The starting design is a 65-residue minibinder with two helices joined by a loop. It lies against a largely helical surface of its target, a cell-wall binding lipoprotein from Salinicoccus.

Target: MKRLLYIPLTALLLGACGNPTIEQELEQAKERNEELKGILQTEEVNFQKNTQRLDALKEDISKMKSVIGNPDIDNYVDIVTDYAGGMERSLTDMDGLLSNHDDGEELSGMESDFEEISSELFETMEAYDENSAGIELDEYLERQHNAIQLANGEIRAALDTIANGIEASDSALYEQGIEQLRSAHEYY

Starting design: EDKEELELAYYEFLILFDEFMKYFFSNLGDGSEDSKEDFEEFFERLIEIKKKYREAYLKEEEEED

Co-folded model of the target and the binder:
């Protein structure tokens, strides 16, 4: 009777301080195998995405050969550059403003700065709409133009949401608008 | 060859623009000095590609004279 109690206790101490059991090693190997499968699956998805992008780019190059040197295309490049420049200036300021209010506290203190930056963003988007109107685009550039227009629509909606959150001192609505503004990246 | 240079510059411009806008919005609110430097660097690269396009375009026009 007393010998059986000591044997289990001694075995537990040695097992706890020693190497894992064969069953534990097998289970650890299974977990590592599942992790490696997940990593491989992710890399396969990324490879497929890059391959699809390459094929799309090859087709786009073939179509662009018919439009290269067109004065309307050169003008559109200038319009897009001006849009990017306006966005760079205004979004750099917005980045700084948002980082100072990341938890949505004291929203009333940011209202004037936000309205100024928001107004600059609206002006940049309006200038794009005005300057790009009436330019004949091929099917390739129409896709880029449509992407910019969809992104601009999302940006306008996000700016309105943020403004409403600030005006109401509603940090949940403010943060919702910020996430909506970041989501504009999906359209480009 | 000048036509190939024009095509390459035009293509690089469109790709760089898309990457620039995606990067800007994805990282909005970070506020770090590194983020600000990245924004400026992307725009400067865009301007450089535009200059390459403009130079190739002007060469194309001169060759027709």

The binder's first helix supplies most of the interface, including F17 against target V80, Y83 and I148, and F25 against target L91, I155 and L181. The loop's backbone hydrogen-bonds to target D95 and R182, and the second helix forms salt bridges with target D74 and D78. All structures here are computer models, and the effects on binding are predicted from them rather than measured.

## Mutant 1

Q: What follows from L to S at position 28 and K to L at position 50? Loop residue L28 nestles against target L91, M94 and L181, while K50 pairs with target D78.

A: The predicted effect is strongly negative. No reliable binding pose emerges, perhaps because a hydrophobic contact and a salt bridge are removed together.

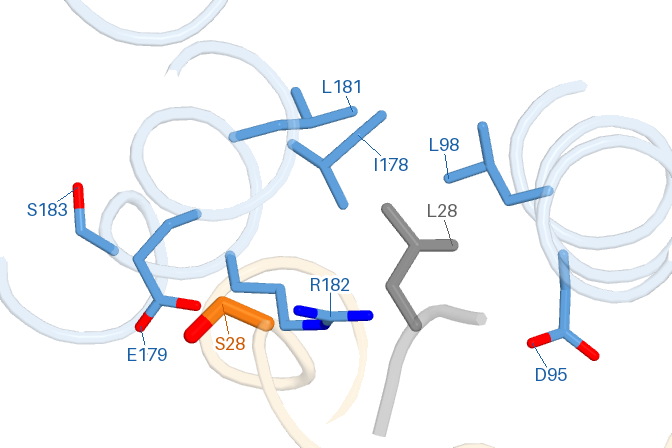
L to S at position 28, overlaid on the earlier pose near target D95, L98 and L181, with the old side chain gray, the new one orange and target residues blue. Only one of the repeated predictions is pictured each time, with dashes for its possible hydrogen bonds; the text counts only contacts that most of the models share.

## Mutant 2

Q: F17 sits among target V80, Y83, A84 and Y188, and R54 bridges to target D74 and D78. How do F to H at position 17 and R to K at position 54 fare?

A: This mutant is a poorer predicted binder. H17 hydrogen-bonds to target Q144 but loses target A84 and Y188. K54 keeps both bridges, so the smaller, more polar ring is the likelier cause.

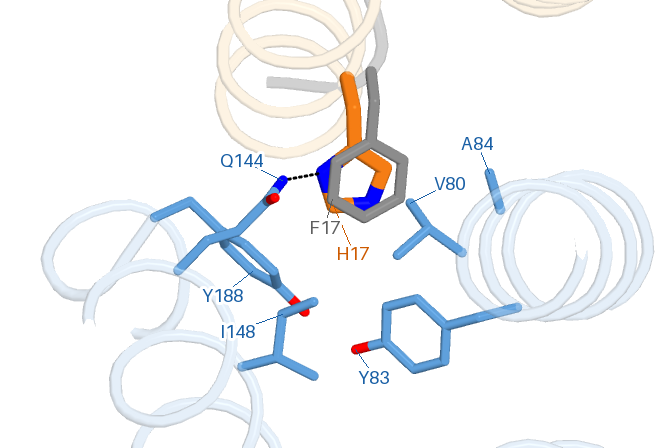
F to H at position 17, beside target V80, Y83 and Q144.

## Mutant 3

Q: What if the same two sites receive F to A at position 17 and R to K at position 54?

A: A weaker binder is expected. A17 only grazes target V80 and Q144, and other first-helix contacts loosen. The salt bridges survive, suggesting that a methyl group leaves this pocket underfilled.

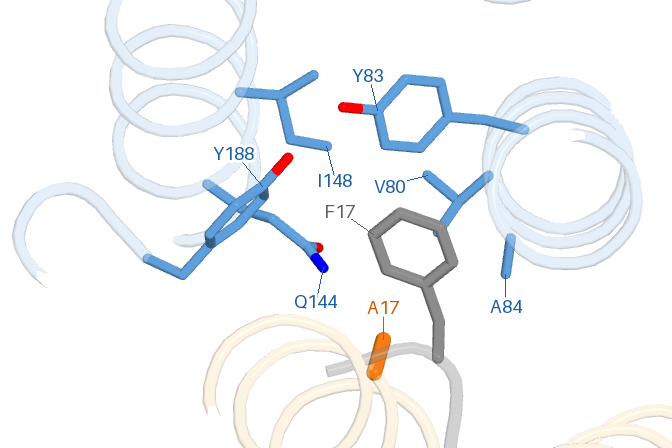
F to A at position 17, with target V80, Q144 and I148.

## Mutant 4

Q: On the first helix, L6 has no lasting contact and E19 just brushes target R53. What comes of L to I at position 6 and E to A at position 19?

A: The pair is predicted to be harmful. I6 reaches target I68, Y10 adds target V67, and A19 grazes target N50. These contacts do not explain the decline.

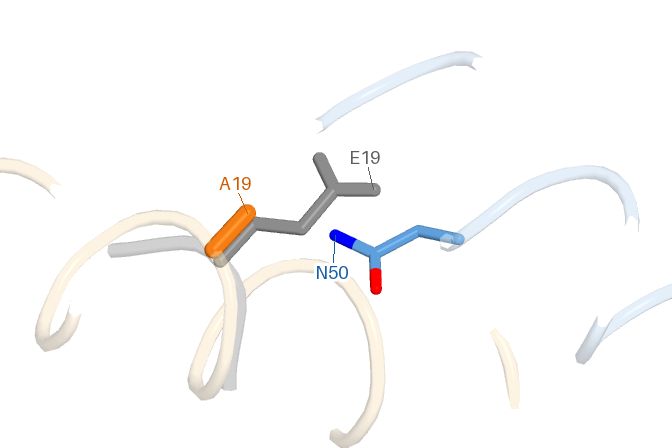
E to A at position 19 near target N50, with the old binder overlaid on the new pose.

## Mutant 5

Q: F25 fills a pocket that includes target L91, I155, L181 and Y188. What happens with F to G at position 25, plus R to K at position 54 opposite target D74 and D78?

A: The result is a much poorer predicted binder. G25 scarcely meets the target and M21 loses target M87, while K54 retains its bridges. Glycine probably empties the pocket and may also destabilize the helix.

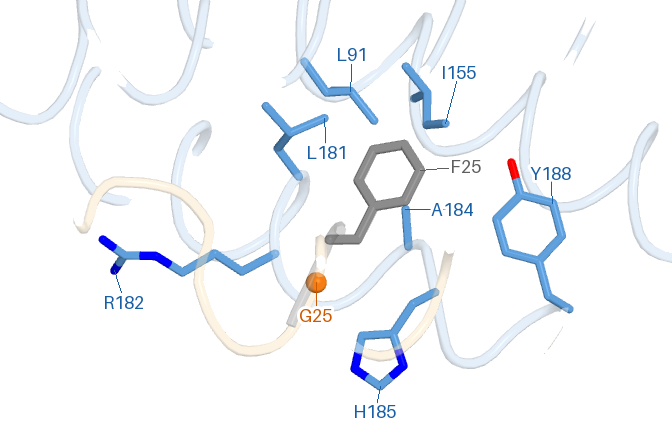
F to G at position 25, among target L91, I155, L181 and H185.

## Mutant 6

Q: F17 contacts target V80 and Y83, Y53 rests on target D74 and V77, and R54 pairs with target D74 and D78. What do F to L at position 17, Y to L at position 53 and R to M at position 54 do?

A: They are predicted to be very harmful, leaving no dependable pose. Removing two aromatic rings and a charge could explain this, but no single edit can be blamed.

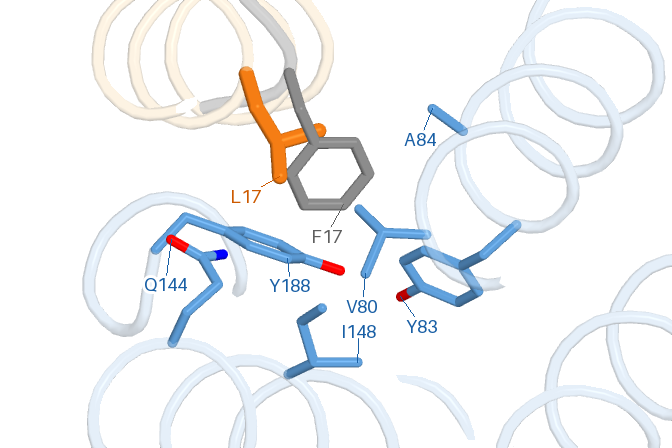
F to L at position 17, with target Y83, A84 and I148.

## Mutant 7

Q: D18 touches target Y188, while F25 and L28 share target L91 and L181. What is the effect of D to W at position 18, F to Y at position 25 and L to H at position 28?

A: This is expected to be a far weaker binder. Its placement is uncertain, possibly because the edits add bulk and bring polar groups into a hydrophobic patch.

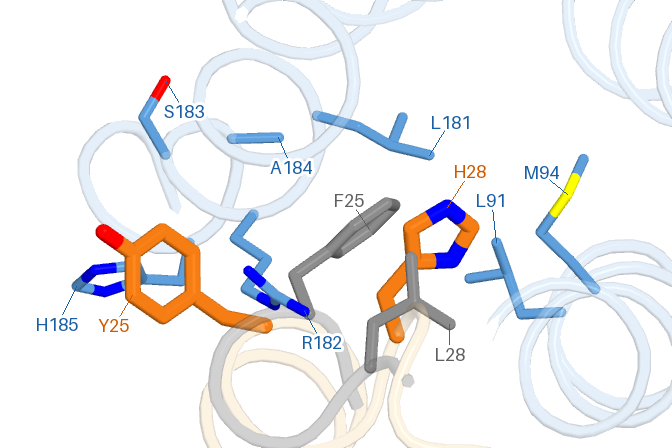
F to Y at position 25 and L to H at position 28, overlaid on the earlier pose near target L91, M94 and L181.

## Mutant 8

Q: L28 reaches target L91, M94 and L98, and K50 bridges to target D78. How do L to V at position 28 and K to A at position 50 compare?

A: The predicted effect is negative. V28 loses those three contacts but keeps target L181 and its backbone bond to target R182. A50 cannot form the salt bridge, which may be the greater cost.

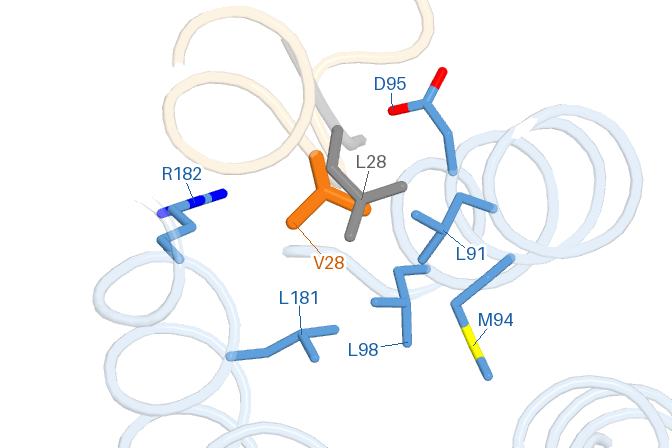
L to V at position 28, beside target D95, L181 and R182.

## Mutant 9

Q: Y10 lies against target I73, V77 and L141, and K22 hydrogen-bonds to the backbone of target Y188. What about Y to L at position 10 and K to S at position 22?

A: This is a better predicted binder, and it replaces the start as the best design so far. L10 meets target M64 and V67, S26 gains target H185, and Y53 hydrogen-bonds to target D74. S22 makes little contact, but the smaller residues may let the helix settle more comfortably.

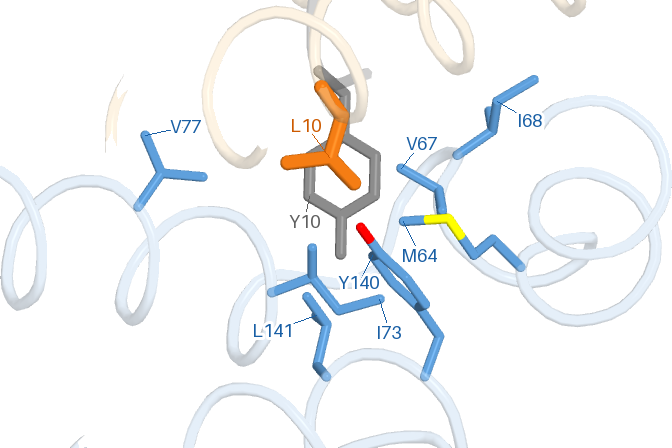
Y to L at position 10, with target M64, V67, I73 and V77.

## Mutant 10

Q: The backbone of D30 bonds to target D95, and E60 on the second helix skims target I68. How does the best design so far respond to D to S at position 30 and E to R at position 60?

A: Binding is expected to weaken. S30 keeps the backbone bond and R60 rests on target I68, but Y53 loses its hydrogen bond to target D74, which may contribute.

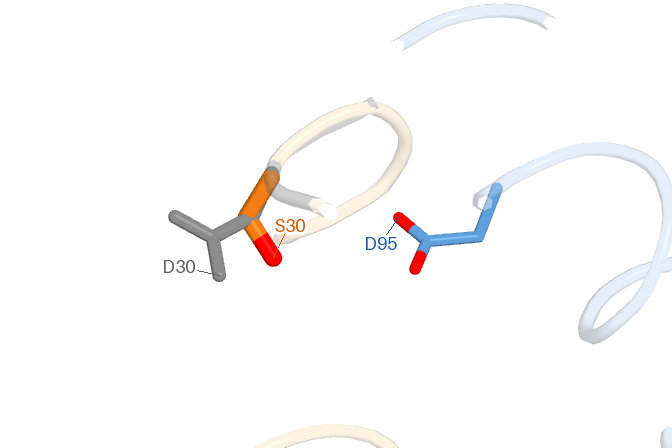
D to S at position 30, next to target D95.

## Mutant 11

Q: F17 occupies its pocket, K36 touches target T92, and E60 skims target I68. What results from F to Q at position 17, K to I at position 36 and E to R at position 60?

A: The predicted effect is sharply negative, with no trustworthy pose. Polar glutamine plausibly suits the mostly hydrophobic pocket poorly, though the other edits may share responsibility.

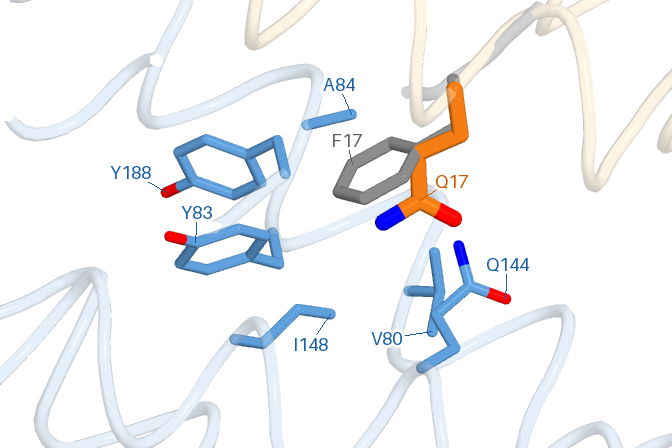
F to Q at position 17, among target V80, Y83 and I148.

## Mutant 12

Q: L6 now touches target V67 and I68, F17 holds its pocket, and D18 bonds to target Q144. What follows L to K at position 6, F to W at position 17 and D to N at position 18?

A: A far poorer predicted binder results. W17 and N18 preserve the old contacts, while K6 loses target V67 and R54 loses its bridge to target D74. The larger ring may strain the fit, but the contacts hardly explain so large a drop.

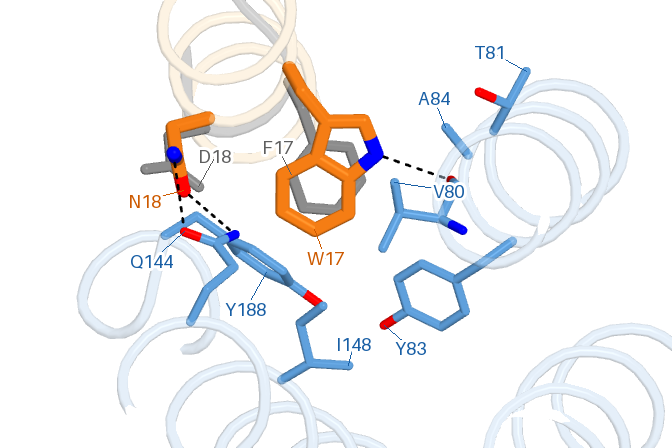
F to W at position 17 and D to N at position 18, with target V80, Q144 and Y188.

## Mutant 13

Q: E7 leans on target V67, and the backbone of G31 bonds to target D95. What do E to T at position 7 and G to D at position 31 bring?

A: They are predicted to be harmless but offer no clear gain, and are not kept. T7 contacts target I61, M64 and K65, while D31 gives up the backbone bond. The two changes may cancel.

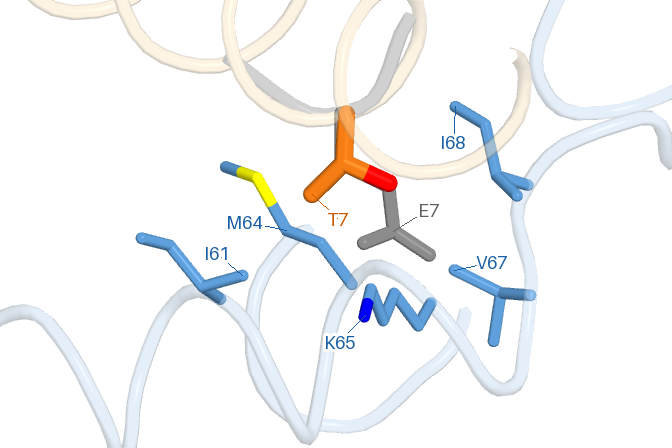
E to T at position 7, near target I61, M64, K65 and V67.

## Mutant 14

Q: F13 covers target V77, V80 and T81, and F20 meets target A84 and E88. How do F to L at position 13 and F to Y at position 20 fare?

A: Together they are predicted to be harmful. Neither new residue holds a contact, although Y11 gains a hydrogen bond to target D138. The gains may not offset losses at both sites.

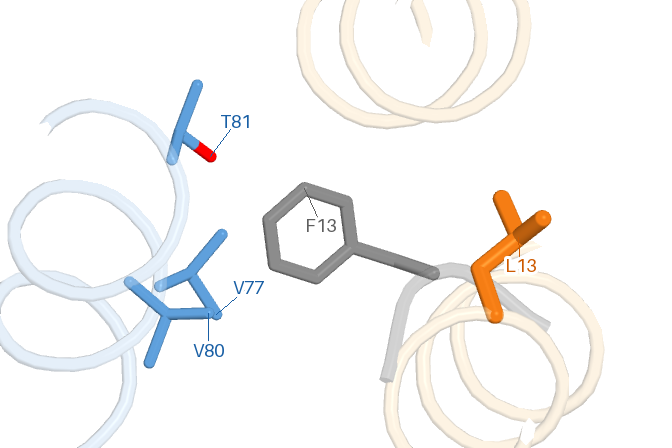
F to L at position 13, opposite target V77, V80 and T81.

## Mutant 15

Q: F13 covers that same patch, L14 touches target Y140, L141 and Q144, and Y57 touches target D74. What comes of F to I at position 13, L to V at position 14 and Y to R at position 57?

A: The predicted effect is positive, and all three edits carry forward. I13 and R57 make no lasting contact, but the binder shifts. V14 takes over target V77 and V80 and bonds through its backbone to target Q144, while E7 bonds to the backbone of target G69. This reseating probably compensates for the lost rings.

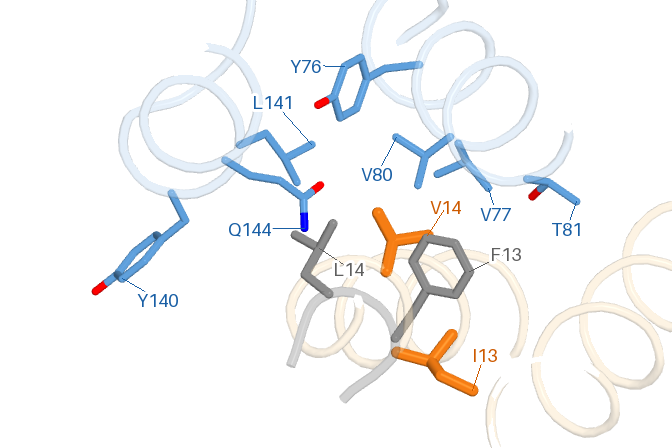
L to V at position 14 and F to I at position 13, with target V77, V80 and Q144.

## Mutant 16

Q: F25 sits in the pocket around target I155 and L181, with L28 nearby on target L91 and L98. What happens with F to L at position 25 and L to V at position 28?

A: This mutant is expected to be a stronger binder, and both edits stay. L25 retains the pocket contacts except target M87, and V28 keeps the backbone bond to target R182. S22 gains a hydrogen bond to target H185, as does the D30 backbone to target D95. Smaller hydrophobic residues may allow a closer approach.

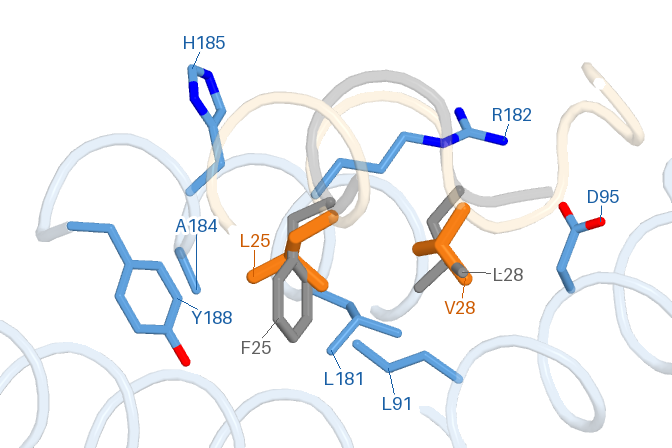
F to L at position 25 and L to V at position 28, with target L91, D95, L181 and H185.

## What the target wants

Mutant 16 is the best design overall and a much better predicted binder than the start. It also carries the edits of mutants 9 and 15.

Final design: EDKEELELALYEIVILFDEFMSYFLSNVGDGSEDSKEDFEEFFERLIEIKKKYREARLKEEEEED

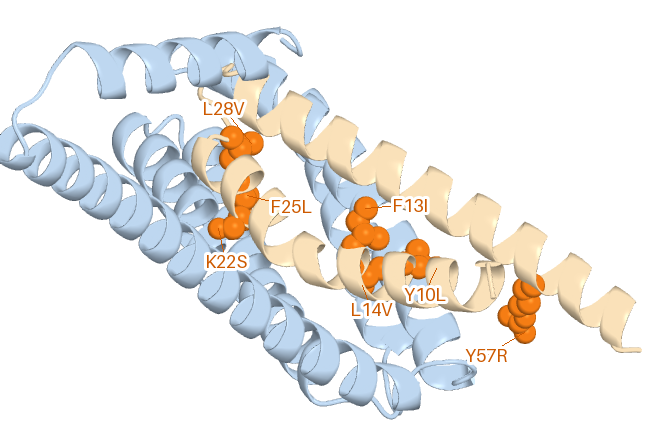
The final complex, with the target pale blue, the binder pale orange and side chains that differ from the start as orange spheres.

The predictions favor a hydrophobic stripe on the binder, formed by L10, V14, F17, M21, F24, L25 and V28. Phenylalanine looks preferred at position 17, since every mutant replacing it fares worse, although each includes other edits. Modest aliphatic side chains suit positions 10, 14, 25 and 28.

Around that stripe, the models favor hydrogen bonds from D18 to target Q144, from S22 to target H185, and from the loop backbone to target D95 and R182. They also favor a positive charge at position 50, facing target D78. With the caution that no edit is tested alone, they argue against removing that charge, emptying the pockets at positions 17 and 25, or placing polar groups at positions 17, 25 and 28.